# Reading side chains at a Maf-like protein interface

The surface covered by this 93-residue minibinder comprises a strand, neighboring loops and a largely hydrophobic helical patch on a Maf-like protein from Betaproteobacteria. Every structure here, and every gain, loss or unchanged result, is estimated by computation rather than measured.

Target sequence: MHRGAILGKPALPEHAAAMLRELSGDTHQVLTAVCVSFGEHEHACVQQNNVQFCPLGDAQIAAYIATGEPLDKAGAYGIQGIGGVFVQHLAGSFTGVMGLPVFETIALLQRCGAAVPPFQAASCA

Starting binder: GRYPKFVDGNPVFVERPADLNPGLYIEYDEKTGRPYLVLVPDDDDDENGIFFVFMFDADDEDEDKEEAKKKALEAAGLKDDKNVAFIFTKQVV

Computed backbone of the complex, before any changes:
């Protein structure tokens, strides 16, 4: 969300270019709503982020759009991909900006009574 | 065991690799880079664990959630939603 306006998914490459020009050199909000349903329980939250872009040139925008990465993403970028090179500063959750706030999602699953398996990266050693 | 994986927005059950520990993982769509949760169940664990996690990109009102759940259960060949978690996300930029 930029200057009170919502940036959806681009319908066309020129819409992606317009979105990226709008975000260039400025800070915007990314909000991710998560609703978890398990059994008879349902819980939801909204995770909020402030994302600062560096200034973007027209050649950078065109090259990024040519990758195809922005075309299925709200705001025409993906922080976890090539679009991450645009993000100068993030206040919030990296996974939230990706579209799946992992901390909050796990907490909601647990609130619904789901038995979330323990994290076991290296514990089997 | 088998666990659901999303391919082009559809759940597909895949065989669990023998060396993959049970747990909750984040995977990424190779084409879009979109994240999703994958649950690898512990075959020796109790009946209270979740076996399936369905993820939806929700753009619409709450009444569409029940239809999406029903459609996902039918696509996965499941008769009921016991031990099934549904996750709806919506992102605003």
């Amino acid at each position: 969300m930029h200057r009170g306006a919502i940036l959806g998914k681009p319908a066309l490459p020129e819409h992606a270019a317009a979105m990226l020009r709008e975000l260039s050199g400025d800070t915007h909000q990314v909000l991710t709503a998560v609703c978890v349903s398990f059994g008879e329980h349902e819980h939801a939250c909204v995770q909020q982020n402030n994302v600062q872009f560096c200034p973007l040139g027209d050649a950078q925008i065109a090259a990024y759009i040519a990758t195809g990465e922005p075309l299925d993403k709200a705001g025409a970028y993906g922080i976890q991909g090539i679009g991450g090179v645009f993000v100068q500063h993030l206040a919030g959750s990296f996974t939230g900006v990706m579209g799946l706030p992992v901390f909050e999602t796990i907490a909601l699953l647990q609130r619904c009574g789901a038995a979330v398996p323990p994290f076991q990266a290296a514990s089997c050693a | 065991g088998r666990y659901p994986k999303f391919v082009d927005g559809n759940p597909v059950f895949v065989e669990r690799p023998a060396d993959l520990n049970p747990g909750l993982y984040i995977e990424y769509d190779e084409k879009t880079g979109r994240p999703y949760l994958v649950l690898v169940p512990d075959d020796d664990d109790d009946e209270n664990g979740i076996f399936f996690v369905f993820m939806f990109d929700a753009d619409d009102e709450d009444e569409d959630k029940e239809e999406a759940k029903k459609k996902a259960l039918e696509a996965a060949g499941l008769k009921d939603d016991k031990n099934v978690a549904f996750i709806f996300t919506k992102q605003v930029v």

The binder's sixth strand pairs with the target backbone at L31, A33, C35 and S37, while its third and fourth strands cover target M98, L100 and V102. Each round makes substitutions in the parent sequence, meaning the best binder so far.

## Round 1: V84F and Q91W

Problem: What happens when V84F and Q91W put aromatic rings on the sixth strand?

Solution: Predicted affinity is much lower. Binder Q91 touches target V30 and hydrogen-bonds to T32 and the G96 and V97 backbone; tryptophan trades all this for contact with target G99. Position 84 stays peripheral, so the lost polar bonds are the likelier cause.

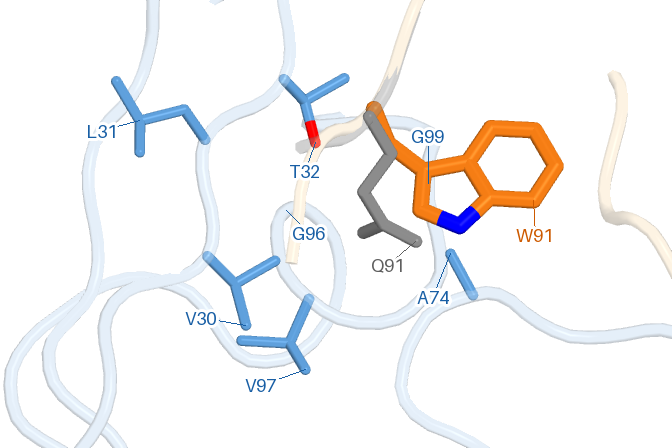
Q91W, with the old side chain gray, the new one orange, and target residues including T32, V97 and G99 blue. The close-ups each come from a single predicted structure, whose polar contacts are dashed; the discussion ignores those that don't recur across predictions.

## Round 2: P4V and Q91N

Problem: How do P4V in the first strand and the shorter amide of Q91N fare?

Solution: They are predicted to improve binding, and both enter the parent sequence. N91 gives up glutamine's bonds to the target backbone but keeps the one to T32 and meets G99. Elsewhere, binder N48 gains a backbone bond with target A115. Position 4 has no steady target contact, though it could contribute through the fold.

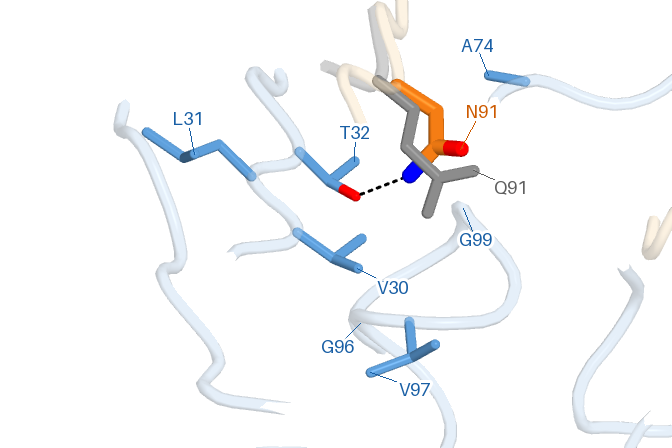
Q91N beside target T32, G96, V97 and G99.

## Round 3: R16P, L20A and V53T

Problem: What follows from R16P and L20A in a loop, with V53T in the fifth strand?

Solution: The set is computed to be unfavorable. T53 gains contact with target L100, but binder I50 leaves target F38 and L109, and binder N48 loses its backbone bond. Neither loop position steadily touches the target, so the effect may be indirect.

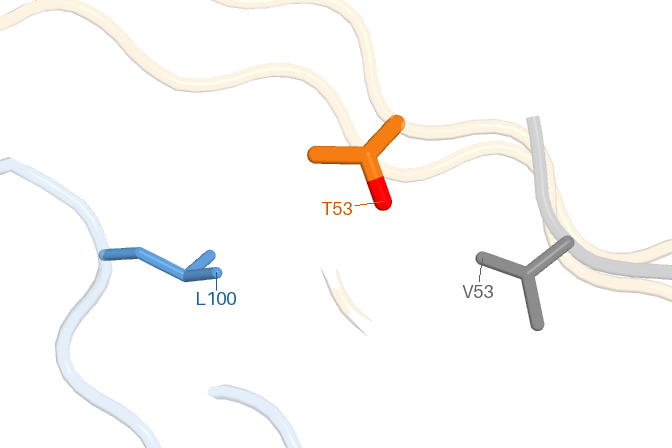
V53T near target L100, with the old binder laid onto the new pose.

## Round 4: L37I, I50T and N91K

Problem: Do the strand substitutions L37I, I50T and N91K shift the balance?

Solution: Predicted affinity is about the same, so the parent sequence stays. T50 gives up isoleucine's hydrophobic contacts with target F38, L109 and A114. Meanwhile, I37 settles against target L100 and T105, and K91 exchanges the bond to target T32 for one to the V97 backbone. Gains may offset losses.

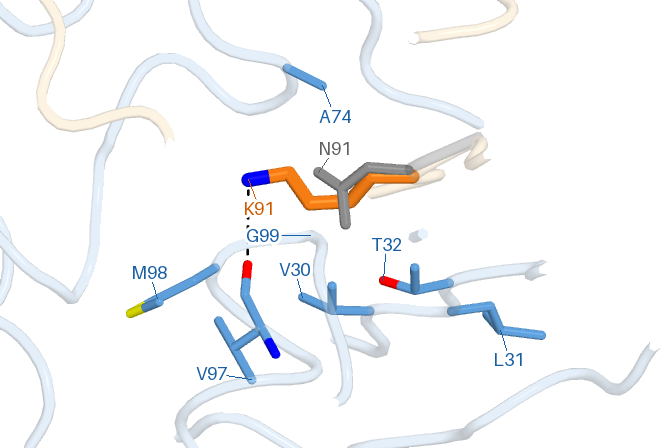
N91K among target V30, T32, V97 and G99.

## Round 5: G49M, M55Q and T89A

Problem: What comes of G49M in a loop, together with M55Q and T89A in strands?

Solution: Predicted affinity is higher, and all three are carried forward. Where glycine offers no side chain, M49 lies against target F38, A114 and A115. Q55 and A89 loosen contact with target L100 and V34, respectively, while binder F51 reaches target L109 and binder D59 bonds to the target K9 backbone. The new hydrophobic contacts plausibly help, but no substitution is tested alone.

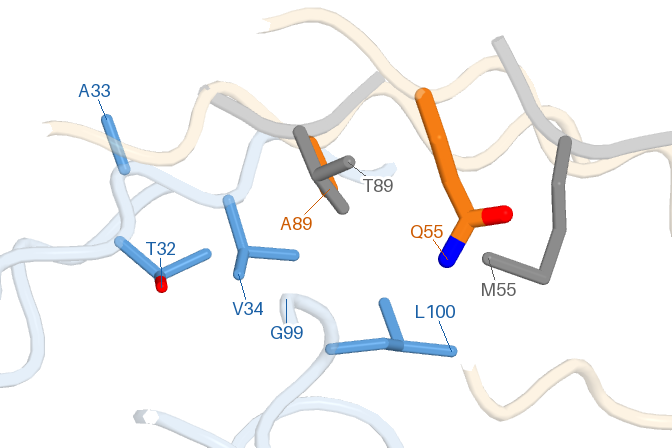
T89A and M55Q near target V34, G99 and L100.

## Round 6: M49Q, V53T and K79S

Problem: How does the binder respond to M49Q and K79S in loops, plus V53T?

Solution: The computed effect is neutral, and none is kept. Q49 retains methionine's contacts and adds a hydrogen bond to the target A115 backbone, suggesting that a long, uncharged polar chain can serve here. Position 53 still only grazes target L100, and position 79 has no steady partner.

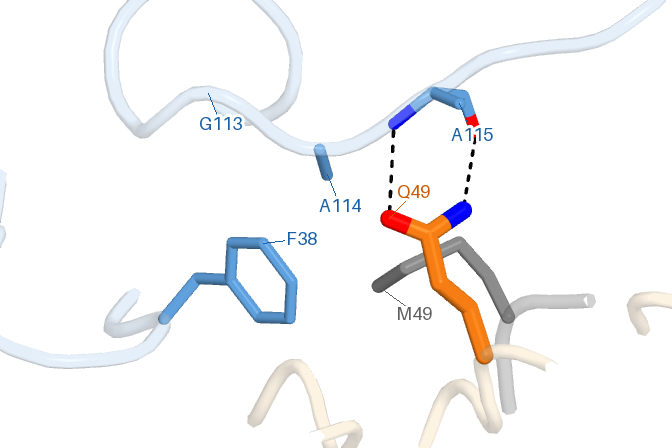
M49Q beside target F38, A114 and A115.

## Round 7: M49Q and E74A

Problem: What if M49Q comes with E74A in the binder's helix?

Solution: Predicted binding is essentially unchanged. Q49 again bonds to target A115, and position 74 stays off the interface. Binder N21, P22 and Y25 pick up target Q120 without evident benefit.

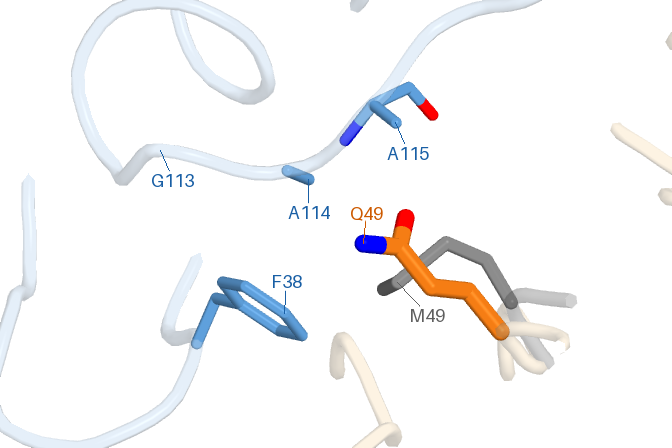
M49Q with target F38, G113, A114 and A115.

## Round 8: M49Q and A68I

Problem: What does M49Q do alongside the helix substitution A68I?

Solution: Predicted affinity holds level. Q49 touches and bonds to target A115 but no longer rests against F38 or A114, while position 68 makes no steady contact. With three different sets of companions, glutamine shows no advantage, and M49 stays.

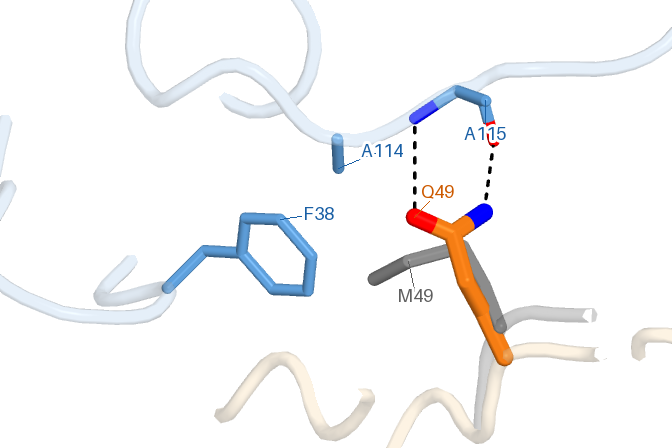
M49Q near target F38, A114 and A115.

## Round 9: E47Y and D59T

Problem: What is the effect of removing two loop acids through E47Y and D59T?

Solution: The pair is predicted to impair binding. T59 loses aspartate's hydrogen bond to the target K9 backbone, and Y47 merely brushes target A115. Losing that bond, along with a negative charge near a lysine, may explain the result.

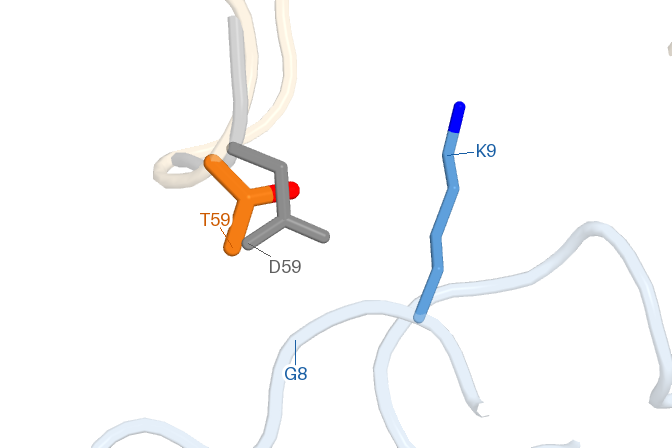
D59T beside target G8 and K9.

## Round 10: R34L, E47K and V92Y

Problem: How do R34L and V92Y in strands combine with E47K in a loop?

Solution: Predicted affinity is lower. Position 92 keeps its backbone pairing with target L31, but its side chain moves from target I6 to M1 and L31. Compact, strand-favoring valine may fit better. The other positions hardly engage the target, although both change charge.

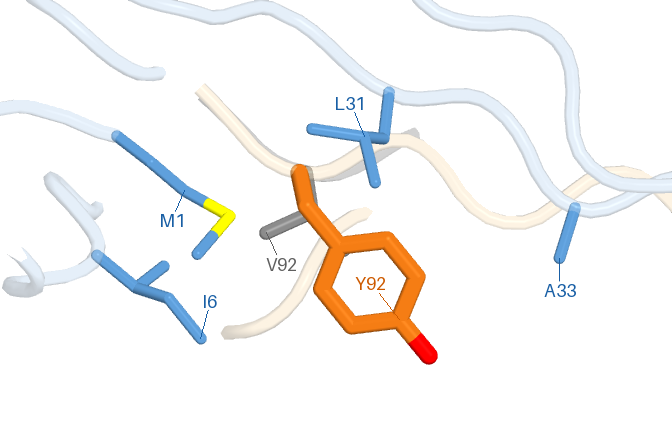
V92Y among target M1, I6 and L31.

## Round 11: G33H, L37R and I87L

Problem: Where do G33H and L37R in the fourth strand, with I87L in the sixth, lead?

Solution: They are computed to be strongly unfavorable. H33 loses glycine's backbone bond to target Q80, and L87 loses isoleucine's contact with target V36. R37 brings a charge against hydrophobic target L100, where shedding water is probably costly. Any of these could contribute.

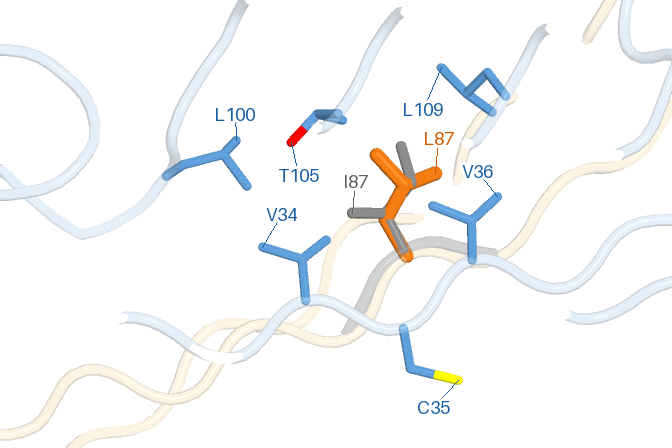
I87L near target V36, T105 and L109.

## Round 12: G33N, M49D and I87M

Problem: What about G33N and I87M in strands, with M49D in the loop?

Solution: This combination is predicted to impair binding. N33 preserves the bond to target Q80, and M87 still meets target V36, T105 and L109. D49 keeps target F38 and bonds to the A115 backbone, but loses close packing with A114 and A115. A short, charged side chain may cover that patch poorly, though the cause is not isolated.

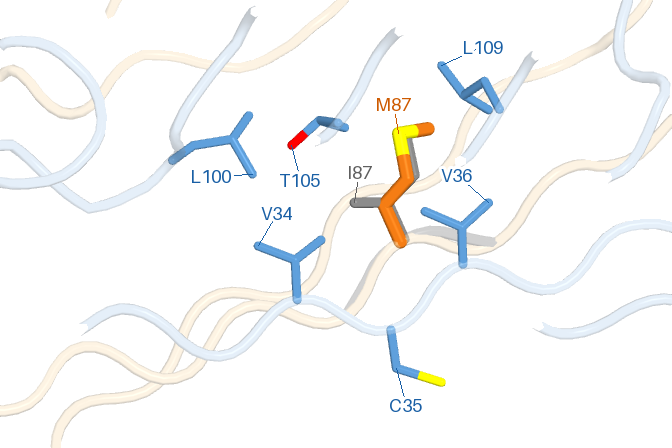
I87M beside target V36, T105 and L109.

## Round 13: Y36R and E47P

Problem: What results from Y36R in the fourth strand and E47P in a loop?

Solution: Predicted affinity is far lower. Either residue at 36 only skims target L100, and position 47 has no steady contact, so the contacts do not explain the drop. A disturbed binder fold is one possibility.

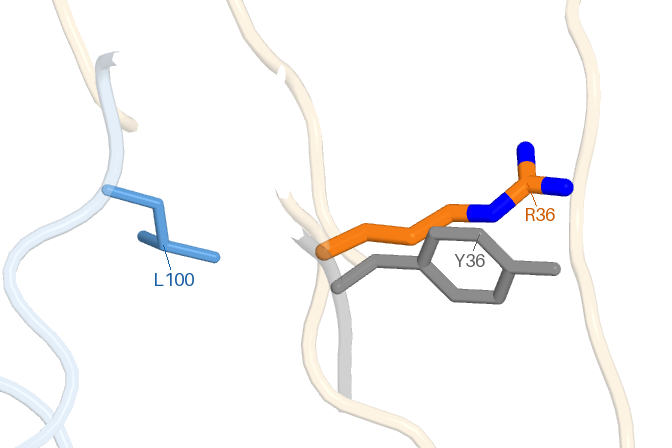
Y36R near target L100.

## Round 14: L24T and V93E

Problem: How do L24T in the third strand and V93E at the C-terminus affect the design?

Solution: They are predicted to impair binding severely. T24 gains hydrogen bonding to target P117, and E93 retains valine's backbone bonds with target M1 and L7 and its contacts with V30 and A74. The penalty may come from placing a carboxylate against those last, nonpolar residues.

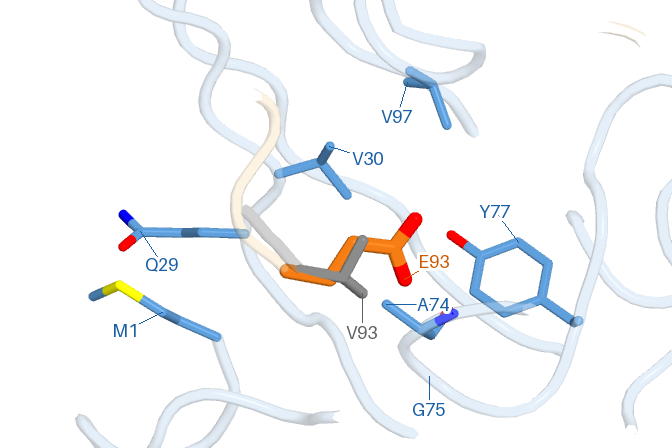
V93E among target M1, V30 and A74.

## Round 15: L39I, K90R and N91Q

Problem: What do the conservative strand substitutions L39I, K90R and N91Q bring?

Solution: Together they are computed to be highly unfavorable. I39 engages target P117, and R90 keeps the backbone pairing with target A33. Q91 regains target V30, G96 and V97 but lacks asparagine's T32 bond and G99 contact. This only partly explains the result, since round 4 loses the T32 bond without a net penalty.

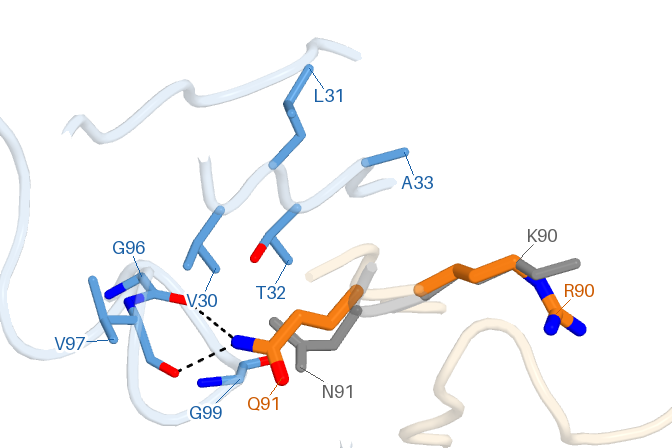
N91Q and K90R near target V30, T32, A33 and V97.

## Round 16: K69S and V93N

Problem: What happens with K69S in the helix and V93N at the terminus?

Solution: Predicted affinity is lower. S69 loses lysine's hydrogen bond to target S37, and binder D57 and D59 lose their links to target K9. N93 keeps valine's contacts and adds a bond to the target A74 backbone, apparently too little compensation. Its polarity may also be a poor match there.

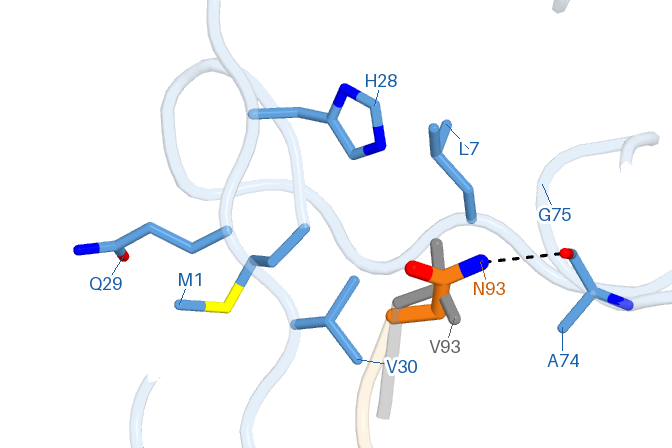
V93N beside target M1, L7, V30 and A74.

## The resulting design

The best design comes from round 5 and carries P4V, G49M, M55Q, T89A and Q91N. Its predicted affinity is higher than the starting binder's, and its interface is modelled with confidence.

Final sequence: GRYVKFVDGNPVFVERPADLNPGLYIEYDEKTGRPYLVLVPDDDDDENMIFFVFQFDADDEDEDKEEAKKKALEAAGLKDDKNVAFIFAKNVV

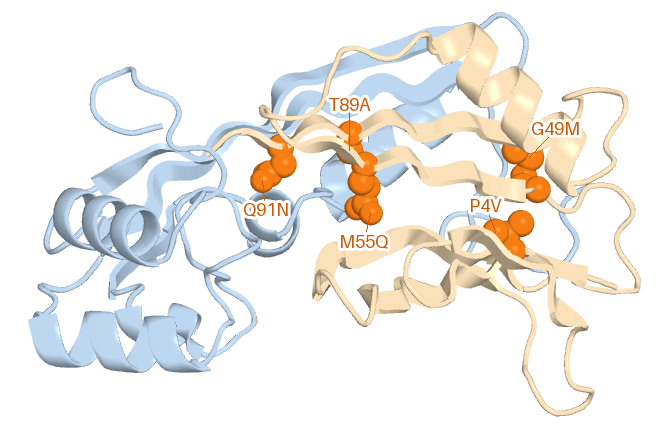
The final complex, with the target pale blue, the binder pale orange and side chains that differ from the start as orange spheres.

## What this target wants

The predictions favor a binder strand that pairs with the target backbone through positions 86, 88, 90 and 92. Along this stretch they favor branched hydrophobic side chains at 87, 92 and 93, facing target V36, I6 and V30, and a short amide at 91 beside target T32.

Around the strand, the preferred design covers target V102, M98 and L100 with binder I26, Y28 and P35, and reaches target F38 and A115 with a long, uncharged residue at 49. Polar links join binder G33 to target Q80, binder D57 and D59 to target K9, and binder K69 to target S37.

The predictions argue against large aromatics at binder positions 91 and 92, charges at 37, 49 and 93, and removal of the polar links. Even peripheral binder residues such as Y36 deserve care. Because every round combines substitutions, these preferences remain inferences.